# Designing a minibinder against PsbQ-like protein 3

The target was chloroplastic PsbQ-like protein 3 from lamiids, possibly a single domain of it: MEAISCQQTASGFDFGMTAPEQTLEEAESGIKGHAQSLIQVKELLEAESWNAAQKALRKSSAHLKQDMYTIIQAKPGSERPELRKLYSDLFNSVTRLDYAARDENVPRIWDCYGNVVSALSNILSRL

The starting design was an 83-residue minibinder: NEDERQKRIVKEIIEAAAKALGEVRELLKSGKMSKEEASEAGVGLFNAVKQLIKEKGLKPKFATIVKKNAIDMLEKIIKVINQ

Computed backbone of the complex, before any changes:
Amino acid sequence: MEAISCQQTASGFDFGMTAPEQTLEEAESGIKGHAQSLIQVKELLEAESWNAAQKALRKSSAHLKQDMYTIIQAKPGSERPELRKLYSDLFNSVTRLDYAARDENVPRIWDCYGNVVSALSNILSRL
Amino acid sequence: NEDERQKRIVKEIIEAAAKALGEVRELLKSGKMSKEEASEAGVGLFNAVKQLIKEKGLKPKFATIVKKNAIDMLEKIIKVINQ
Repeated sequence: MEAISCQQTASGFDFGMTAPEQTLEEAESGIKGHAQSLIQVKELLEAESWNAAQKALRKSSAHLKQDMYTIIQAKPGSERPELRKLYSDLFNSVTRLDYAARDENVPRIWDCYGNVVSALSNILSRL
Repeated sequence: NEDERQKRIVKEIIEAAAKALGEVRELLKSGKMSKEEASEAGVGLFNAVKQLIKEKGLKPKFATIVKKNAIDMLEKIIKVINQ
């Protein structure tokens, strides 16, 4: 377990670990549950529990970034550019949802959540 | 009134989307459609639903209902992909 560090981002402070590299086996073992956790943020959005939704979103996102980065690195080099684009699309969409939840803008929240789910579908279908 | 008209439009969109995505999900489960093809179909249908919301001028409350239902359907496809 690495020391916890603090980074300031556009969405606020981000407490995270300076972690060693995840193994491919760990990433492949964990990605399905972490993807499910990202989808389950919907329950908090439906409850309009915006702060809890942001916390859950950031946690799931952090785990998925590790999993997907590790899996993409193991892919043949010819596949990586497109997979990195899908990776960027997903996590940019997560950031936009985080902003929408902070703003408590319900129509935009559901637009952004739909984009997250769409981007998640795109990358999962290719991994 | 306009609310009742939009409720009918919402029902029609949801029913059509459910039929289309149900077919995609079954083709994916049976192996007749690849994960990539199913994802493209699901994402494409979600985008078509967003376009219908715009074309029909749905009020925000009705637009949200349609979007949430379409998202639920896409999530069912993701569940199969993520198996």

The site lay on the target's helices. One stretch ran from W110 past Y113, G114 and V117 to S125 and R126, and another supplied K32, I39, K42 and E46. The binder faced this mixture of nonpolar, polar and charged residues with its second and third helices.

All structures and changes in binding were computed, and none was checked by experiment. Each trial mutated the baseline, meaning the best binder up to that point.

## Trial 1: F46L

Binder F46, in helix 2, rested against target G114 and was changed to leucine. Predicted binding was about the same, and the mutation was not kept.

Leucine still covered G114, although binder T64 lost contact with target W110. Glycine leaves room on a helix surface, and apparently either bulky nonpolar side chain could occupy it.

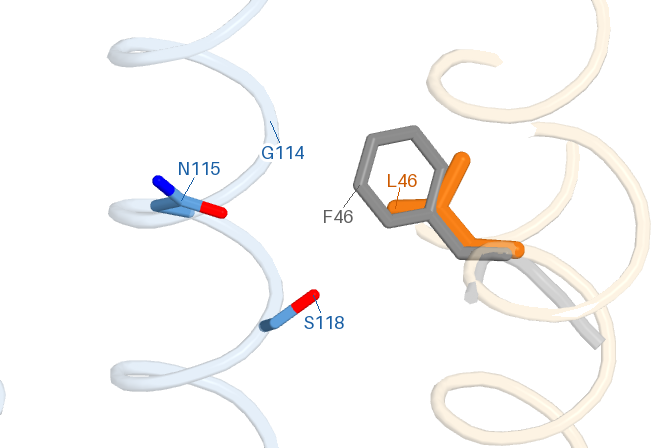
F46L near target G114, N115 and S118, with the old side chain in gray, the new one in orange and target residues in blue. These views use one predicted model apiece and draw its polar contacts as dashes; some don't hold up in repeat predictions, and the text doesn't count them.

## Trial 2: I71V

In helix 3, binder I71 lay against target Y113 and G114. It was shortened to valine. Predicted binding was far weaker, so isoleucine stayed.

Valine reached Y113 but no longer G114, and binder E75 lost contact with target V117. Removing a single methylene group probably left a gap at a closely fitted part of the interface.

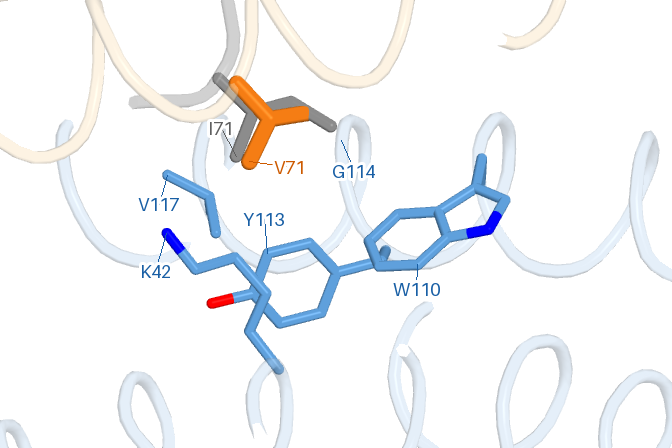
I71V with target K42, W110, Y113, G114 and V117.

## Trial 3: E36V and K79E

Binder E36, in helix 2, leaned on target R126 and formed a salt bridge with it, while K79, in helix 3, had no stable target contact. They became valine and glutamate, respectively. The pair came out ahead in the prediction and entered the baseline.

V36 gave up the salt bridge but touched both S125 and R126 of the target, and E79 found no lasting partner. Broader packing may have outweighed an exposed charge pair, though neither mutation was tested alone.

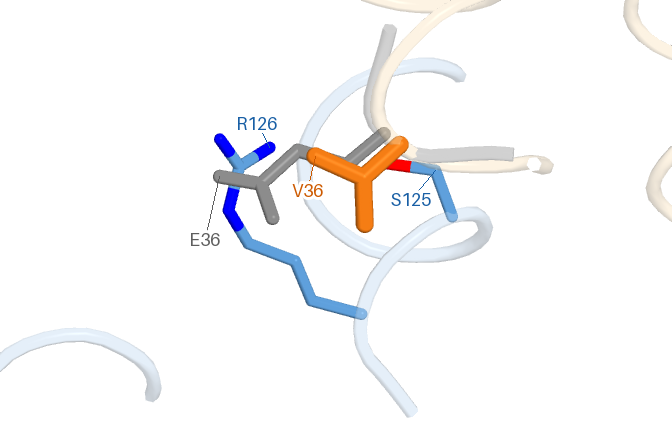
E36V beside target S125 and R126.

## Trial 4: T64V

Binder T64, in helix 3, touched target W110. Valine replaced it, exchanging a hydroxyl for a methyl group. Predicted affinity hardly moved, and the baseline kept threonine.

The similarly shaped valine also met W110, suggesting that this contact did not depend on the hydroxyl.

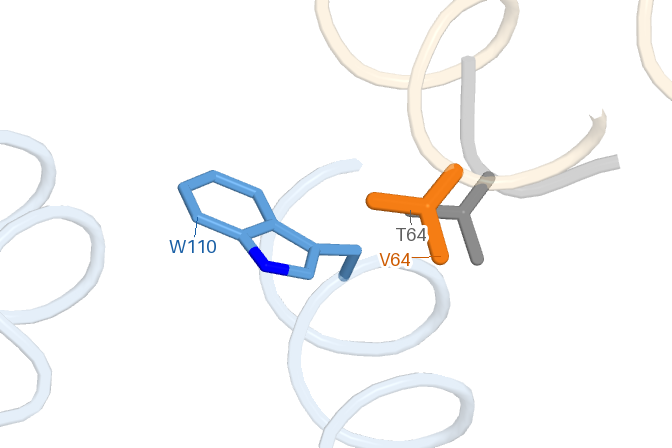
T64V next to target W110.

## Trial 5: K35T

Binder K35, which lay against target S125 from helix 2, was changed to threonine. The variant came out level in the prediction and was set aside.

Threonine preserved the contact and added a hydrogen bond to the S125 backbone, while binder I71 gained contact with target V117. The new bond may have done little more than replace one to water.

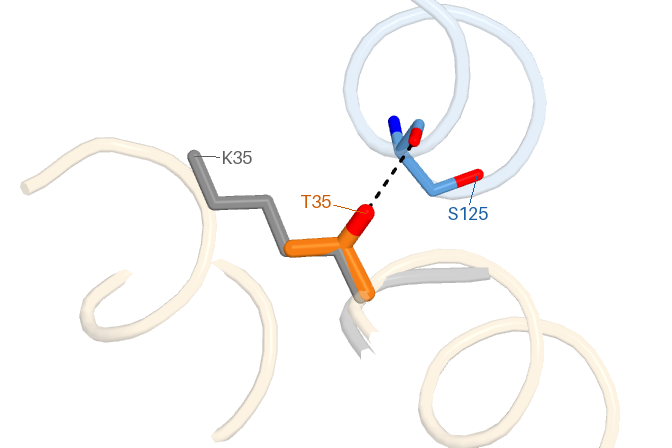
K35T beside target S125.

## Trial 6: V36Q and L74T

Binder V36 touched target S125 and R126, and L74, in helix 3, sat against target V117. They became glutamine and threonine, respectively. Predicted affinity decreased sharply, and both mutations were discarded.

Both new residues kept those partners. Elsewhere, binder S39 gained a hydrogen bond to the backbone of target N122, and binder E75 lost its packing against target Y113. These shifts did not clearly explain so large a drop. A small polar threonine may have covered V117 poorly, but this trial could not separate the mutations.

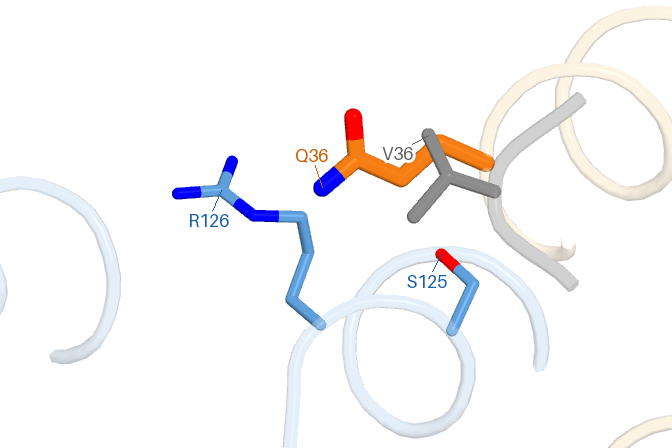
V36Q with target S125 and R126.

## Trial 7: V36I

Binder V36, in contact with target S125 and R126, was enlarged to isoleucine. There was little change in predicted binding, so valine remained.

Isoleucine reached the same residues, and its extra carbon seemed to find nothing further to cover.

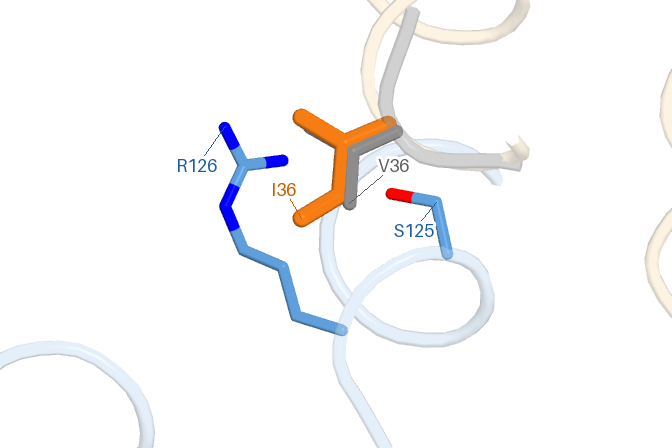
V36I alongside target S125 and R126.

## Trial 8: E75I

Binder E75, in helix 3, lay among target I39, K42, Y113 and V117, with a salt bridge to K42 and a hydrogen bond to Y113. It became isoleucine. The mutation was predicted to boost binding and was carried forward.

Isoleucine touched the same residues without either polar bond. Binder E79 gained a hydrogen bond to target Q36, while binder D72 now sat near the like-charged target E46. The patch around position 75 was largely nonpolar, counting the hydrocarbon stem of K42. Stripping water from a carboxylate there probably cost more than its bonds repaid.

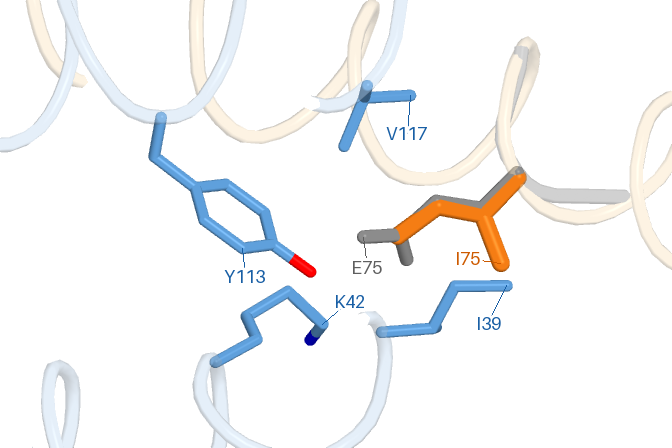
E75I among target I39, K42, Y113 and V117.

## Trial 9: K50Q

Binder K50, in helix 2, formed a hydrogen bond with target N115 and was replaced by glutamine. Predicted affinity held steady, and the baseline stood.

Glutamine made no persistent target contact, while binder K67 settled against target W110. Either the bond to N115 was worth little or the new contact offset its loss.

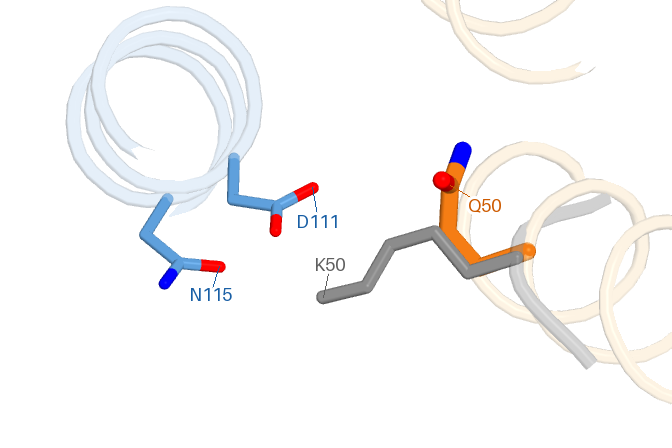
K50Q near target D111 and N115.

## Trial 10: I75V

Binder I75, surrounded by target I39, K42, Y113 and V117, was trimmed to valine. The two designs were roughly tied in the prediction, and isoleucine was retained.

Valine touched only I39. Binder L74 lost contact with target V117, and binder E79 gained packing against target Q36. Nonpolar character at position 75 therefore seemed to matter more than filling the whole patch.

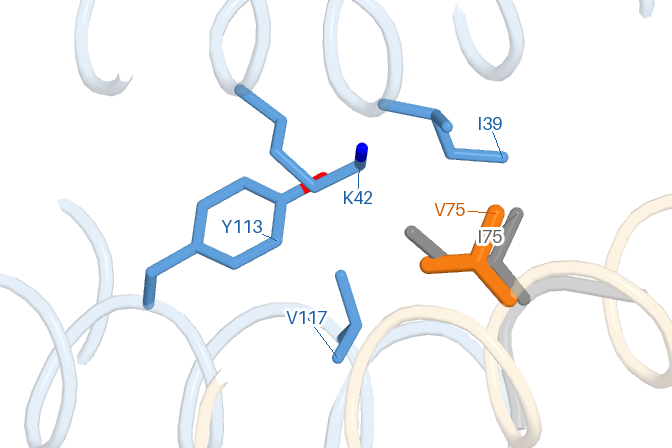
I75V with target I39, K42, Y113 and V117.

## Trial 11: K50A

Binder K50, the hydrogen-bond partner of target N115, was cut back to alanine. Predicted binding was essentially unchanged, and the mutation was not adopted.

Alanine had no stable partner, and no compensating contact appeared. Together with K50Q, this suggested that the bond to N115 was dispensable.

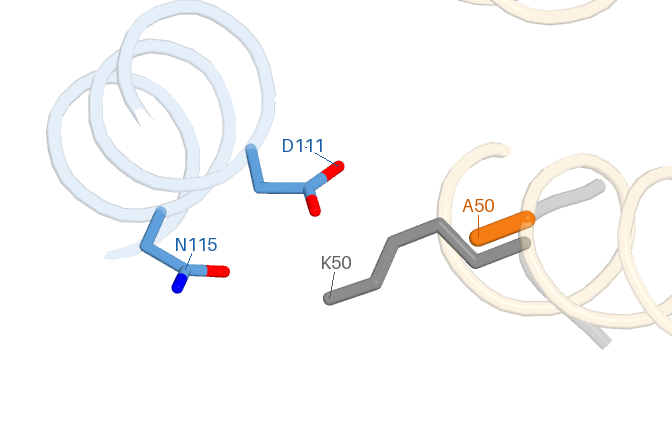
K50A near target D111 and N115.

## Trial 12: E40K and K68I

In the baseline, binder E40 in helix 2 formed a salt bridge with target R126, and K68 in helix 3 lay against target W110. They became lysine and isoleucine, respectively. The pair came out neither ahead nor behind in the prediction and was dropped.

K40 lost the bridge, whereas I68 still met W110. Binder I71 gained contact with target K42, and binder D72 was no longer close to target E46. These effects may have been small, or may have cancelled.

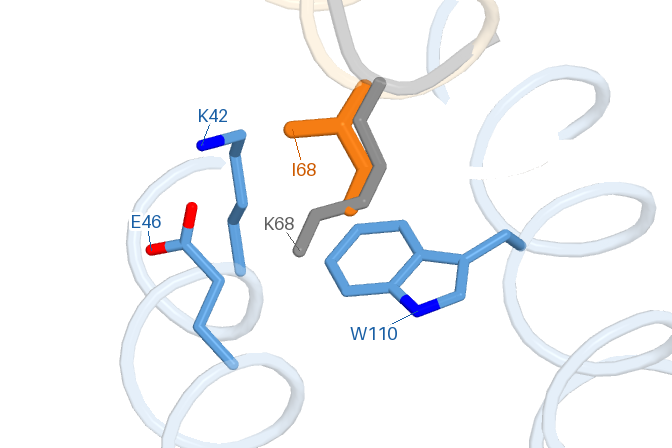
K68I with target K42, E46 and W110.

## Trial 13: K68R

Binder K68, resting on target W110, was changed to arginine. This made no appreciable difference to predicted affinity, so lysine stayed.

Arginine maintained the W110 contact and added a salt bridge to target E46. Competition from water and the cost of ordering a flexible side chain may have absorbed any gain.

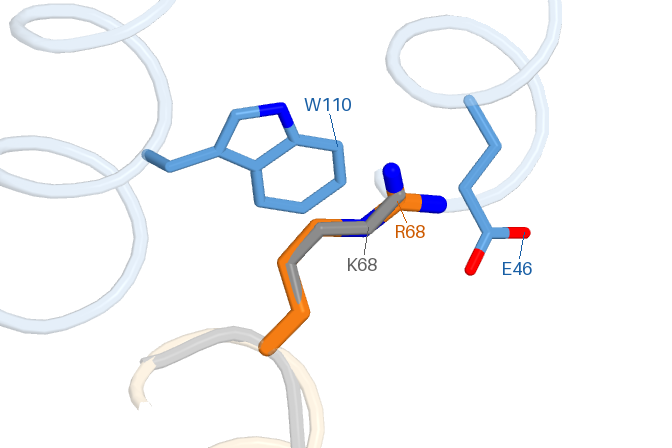
K68R beside target E46 and W110.

## Trial 14: E40V and K68R

Valine replaced binder E40, the salt-bridge partner of target R126, and arginine replaced binder K68 on target W110. Predicted binding stayed near the baseline, and neither mutation was kept.

V40 had no steady contact, and binder V36 lost touch with target S125. R68 again met target W110 and paired with E46. Since K68R alone had been neutral, the bridge from E40 appeared to contribute little.

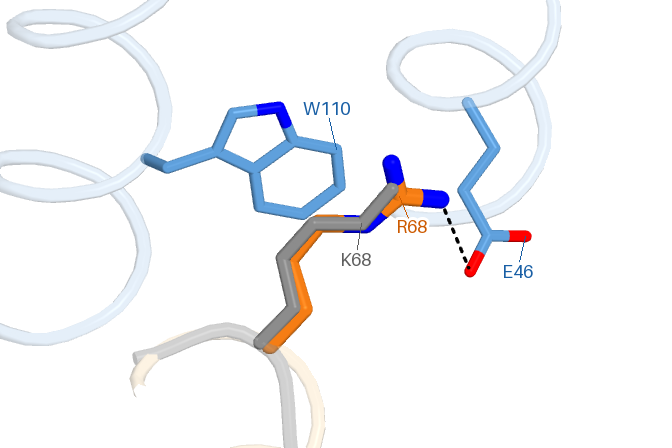
K68R with target E46 and W110.

## Trial 15: K67V

Binder K67, in helix 3, only grazed target P107 and D111. It was mutated to valine. The prediction showed no real change in binding, leaving the baseline in place.

Valine lay against target W110, and binder K50 formed a salt bridge with target D111. This end of the interface seemed to accept several arrangements about equally well.

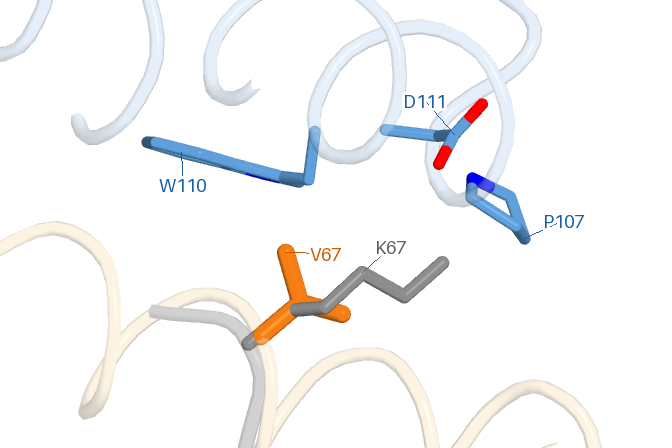
K67V near target P107, W110 and D111.

## Trial 16: D72H

Binder D72, in helix 3, formed a salt bridge with target K42 but also sat near the negative target E46. Histidine took its place. Predicted affinity was similar, and aspartate was retained.

Histidine made no lasting target contact. An attraction and a repulsion disappeared together, which plausibly left the balance unchanged.

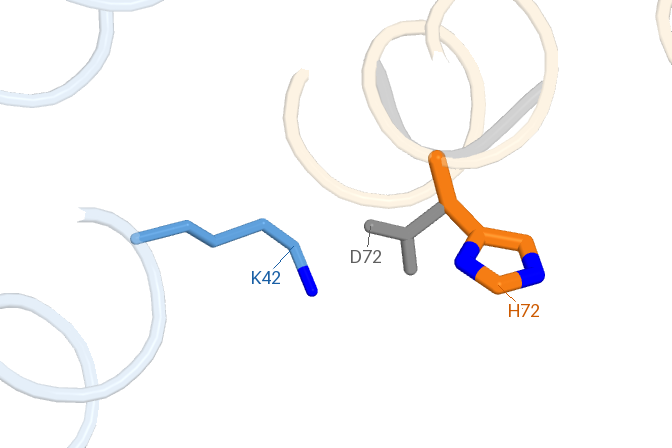
D72H near target K42.

## Trial 17: E40L and K68R

Binder E40, paired with target R126, became leucine, while binder K68, against target W110, became arginine. The variant finished even with the baseline in the prediction and was not taken further.

Leucine merely brushed R126, and binder V36 lost contact with target S125. R68 touched W110 and bridged to target E46. A longer nonpolar residue at position 40 apparently offered no more than valine had.

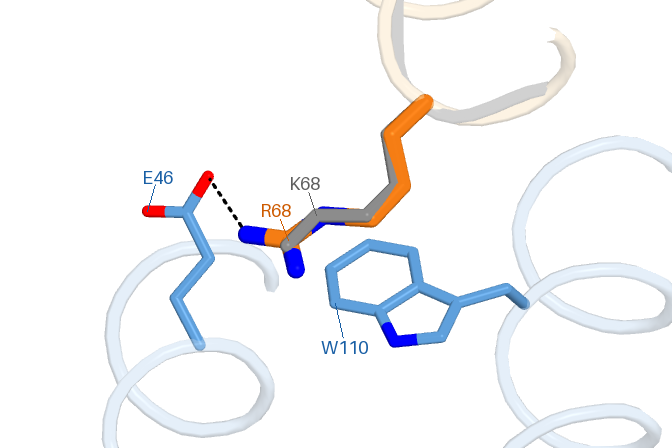
K68R alongside target E46 and W110.

## Trial 18: V36Q and K67H

Binder V36 touched target S125 and R126, and binder K67 skimmed target P107 and D111. They became glutamine and histidine, respectively. Predicted binding was about as strong as before, and the baseline was unchanged.

Q36 kept only R126, and H67 lay against D111. Binder K50 gained a salt bridge to target D111, and binder P60 met target P107. Because glutamine was tolerated here, L74T became the likelier cause of the drop in trial 6, although the backgrounds differed.

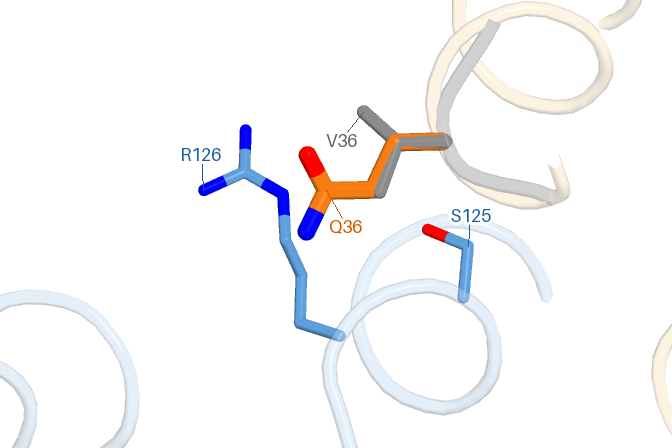
V36Q beside target S125 and R126.

## Trial 19: E40D and K68R

Binder E40, bridged to target R126, was shortened to aspartate, and binder K68, on target W110, became arginine. Predicted affinity remained much the same, so neither was adopted.

D40 preserved its bridge, while R68 touched W110 and paired with target E46. Even holding these bridges together brought no evident benefit, suggesting that charge pairing counted for little at either position.

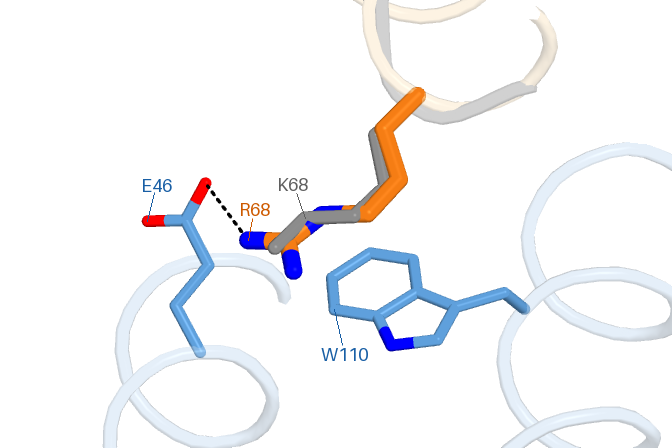
K68R next to target E46 and W110.

## The final design and what the target wants

The best design was the one from trial 8, carrying E36V, E75I and K79E: NEDERQKRIVKEIIEAAAKALGEVRELLKSGKMSKVEASEAGVGLFNAVKQLIKEKGLKPKFATIVKKNAIDMLIKIIEVINQ

Its predicted binding was far stronger than that of the starting design, and its interface was modelled with confidence.

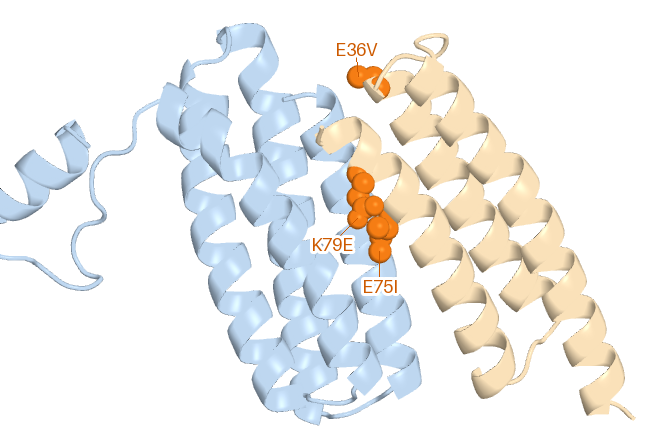
The final complex, with the target in pale blue, the binder in pale orange and the side chains changed by E36V, E75I and K79E as orange spheres.

The predictions favored a nonpolar face on binder helix 3 over target I39, Y113, G114 and V117. Position 71 needed the reach of isoleucine, position 75 suited isoleucine or valine, and position 74 probably needed a substantial nonpolar residue such as leucine. On helix 2, phenylalanine or leucine served at position 46, and valine or isoleucine at 36, although the gain from E36V was never separated from K79E.

Binder S39, N82 and Q83 supplied hydrogen bonds, and V43, I78 and I81 added packing, but their importance was untested. Positions 35, 40, 50, 64, 67, 68 and 72 tolerated the substitutions tried, and extra polar bonds there brought no predicted gain. The choices to avoid, according to the predictions, were shortening I71, placing glutamate at 75 and, less certainly, putting a small polar residue at 74.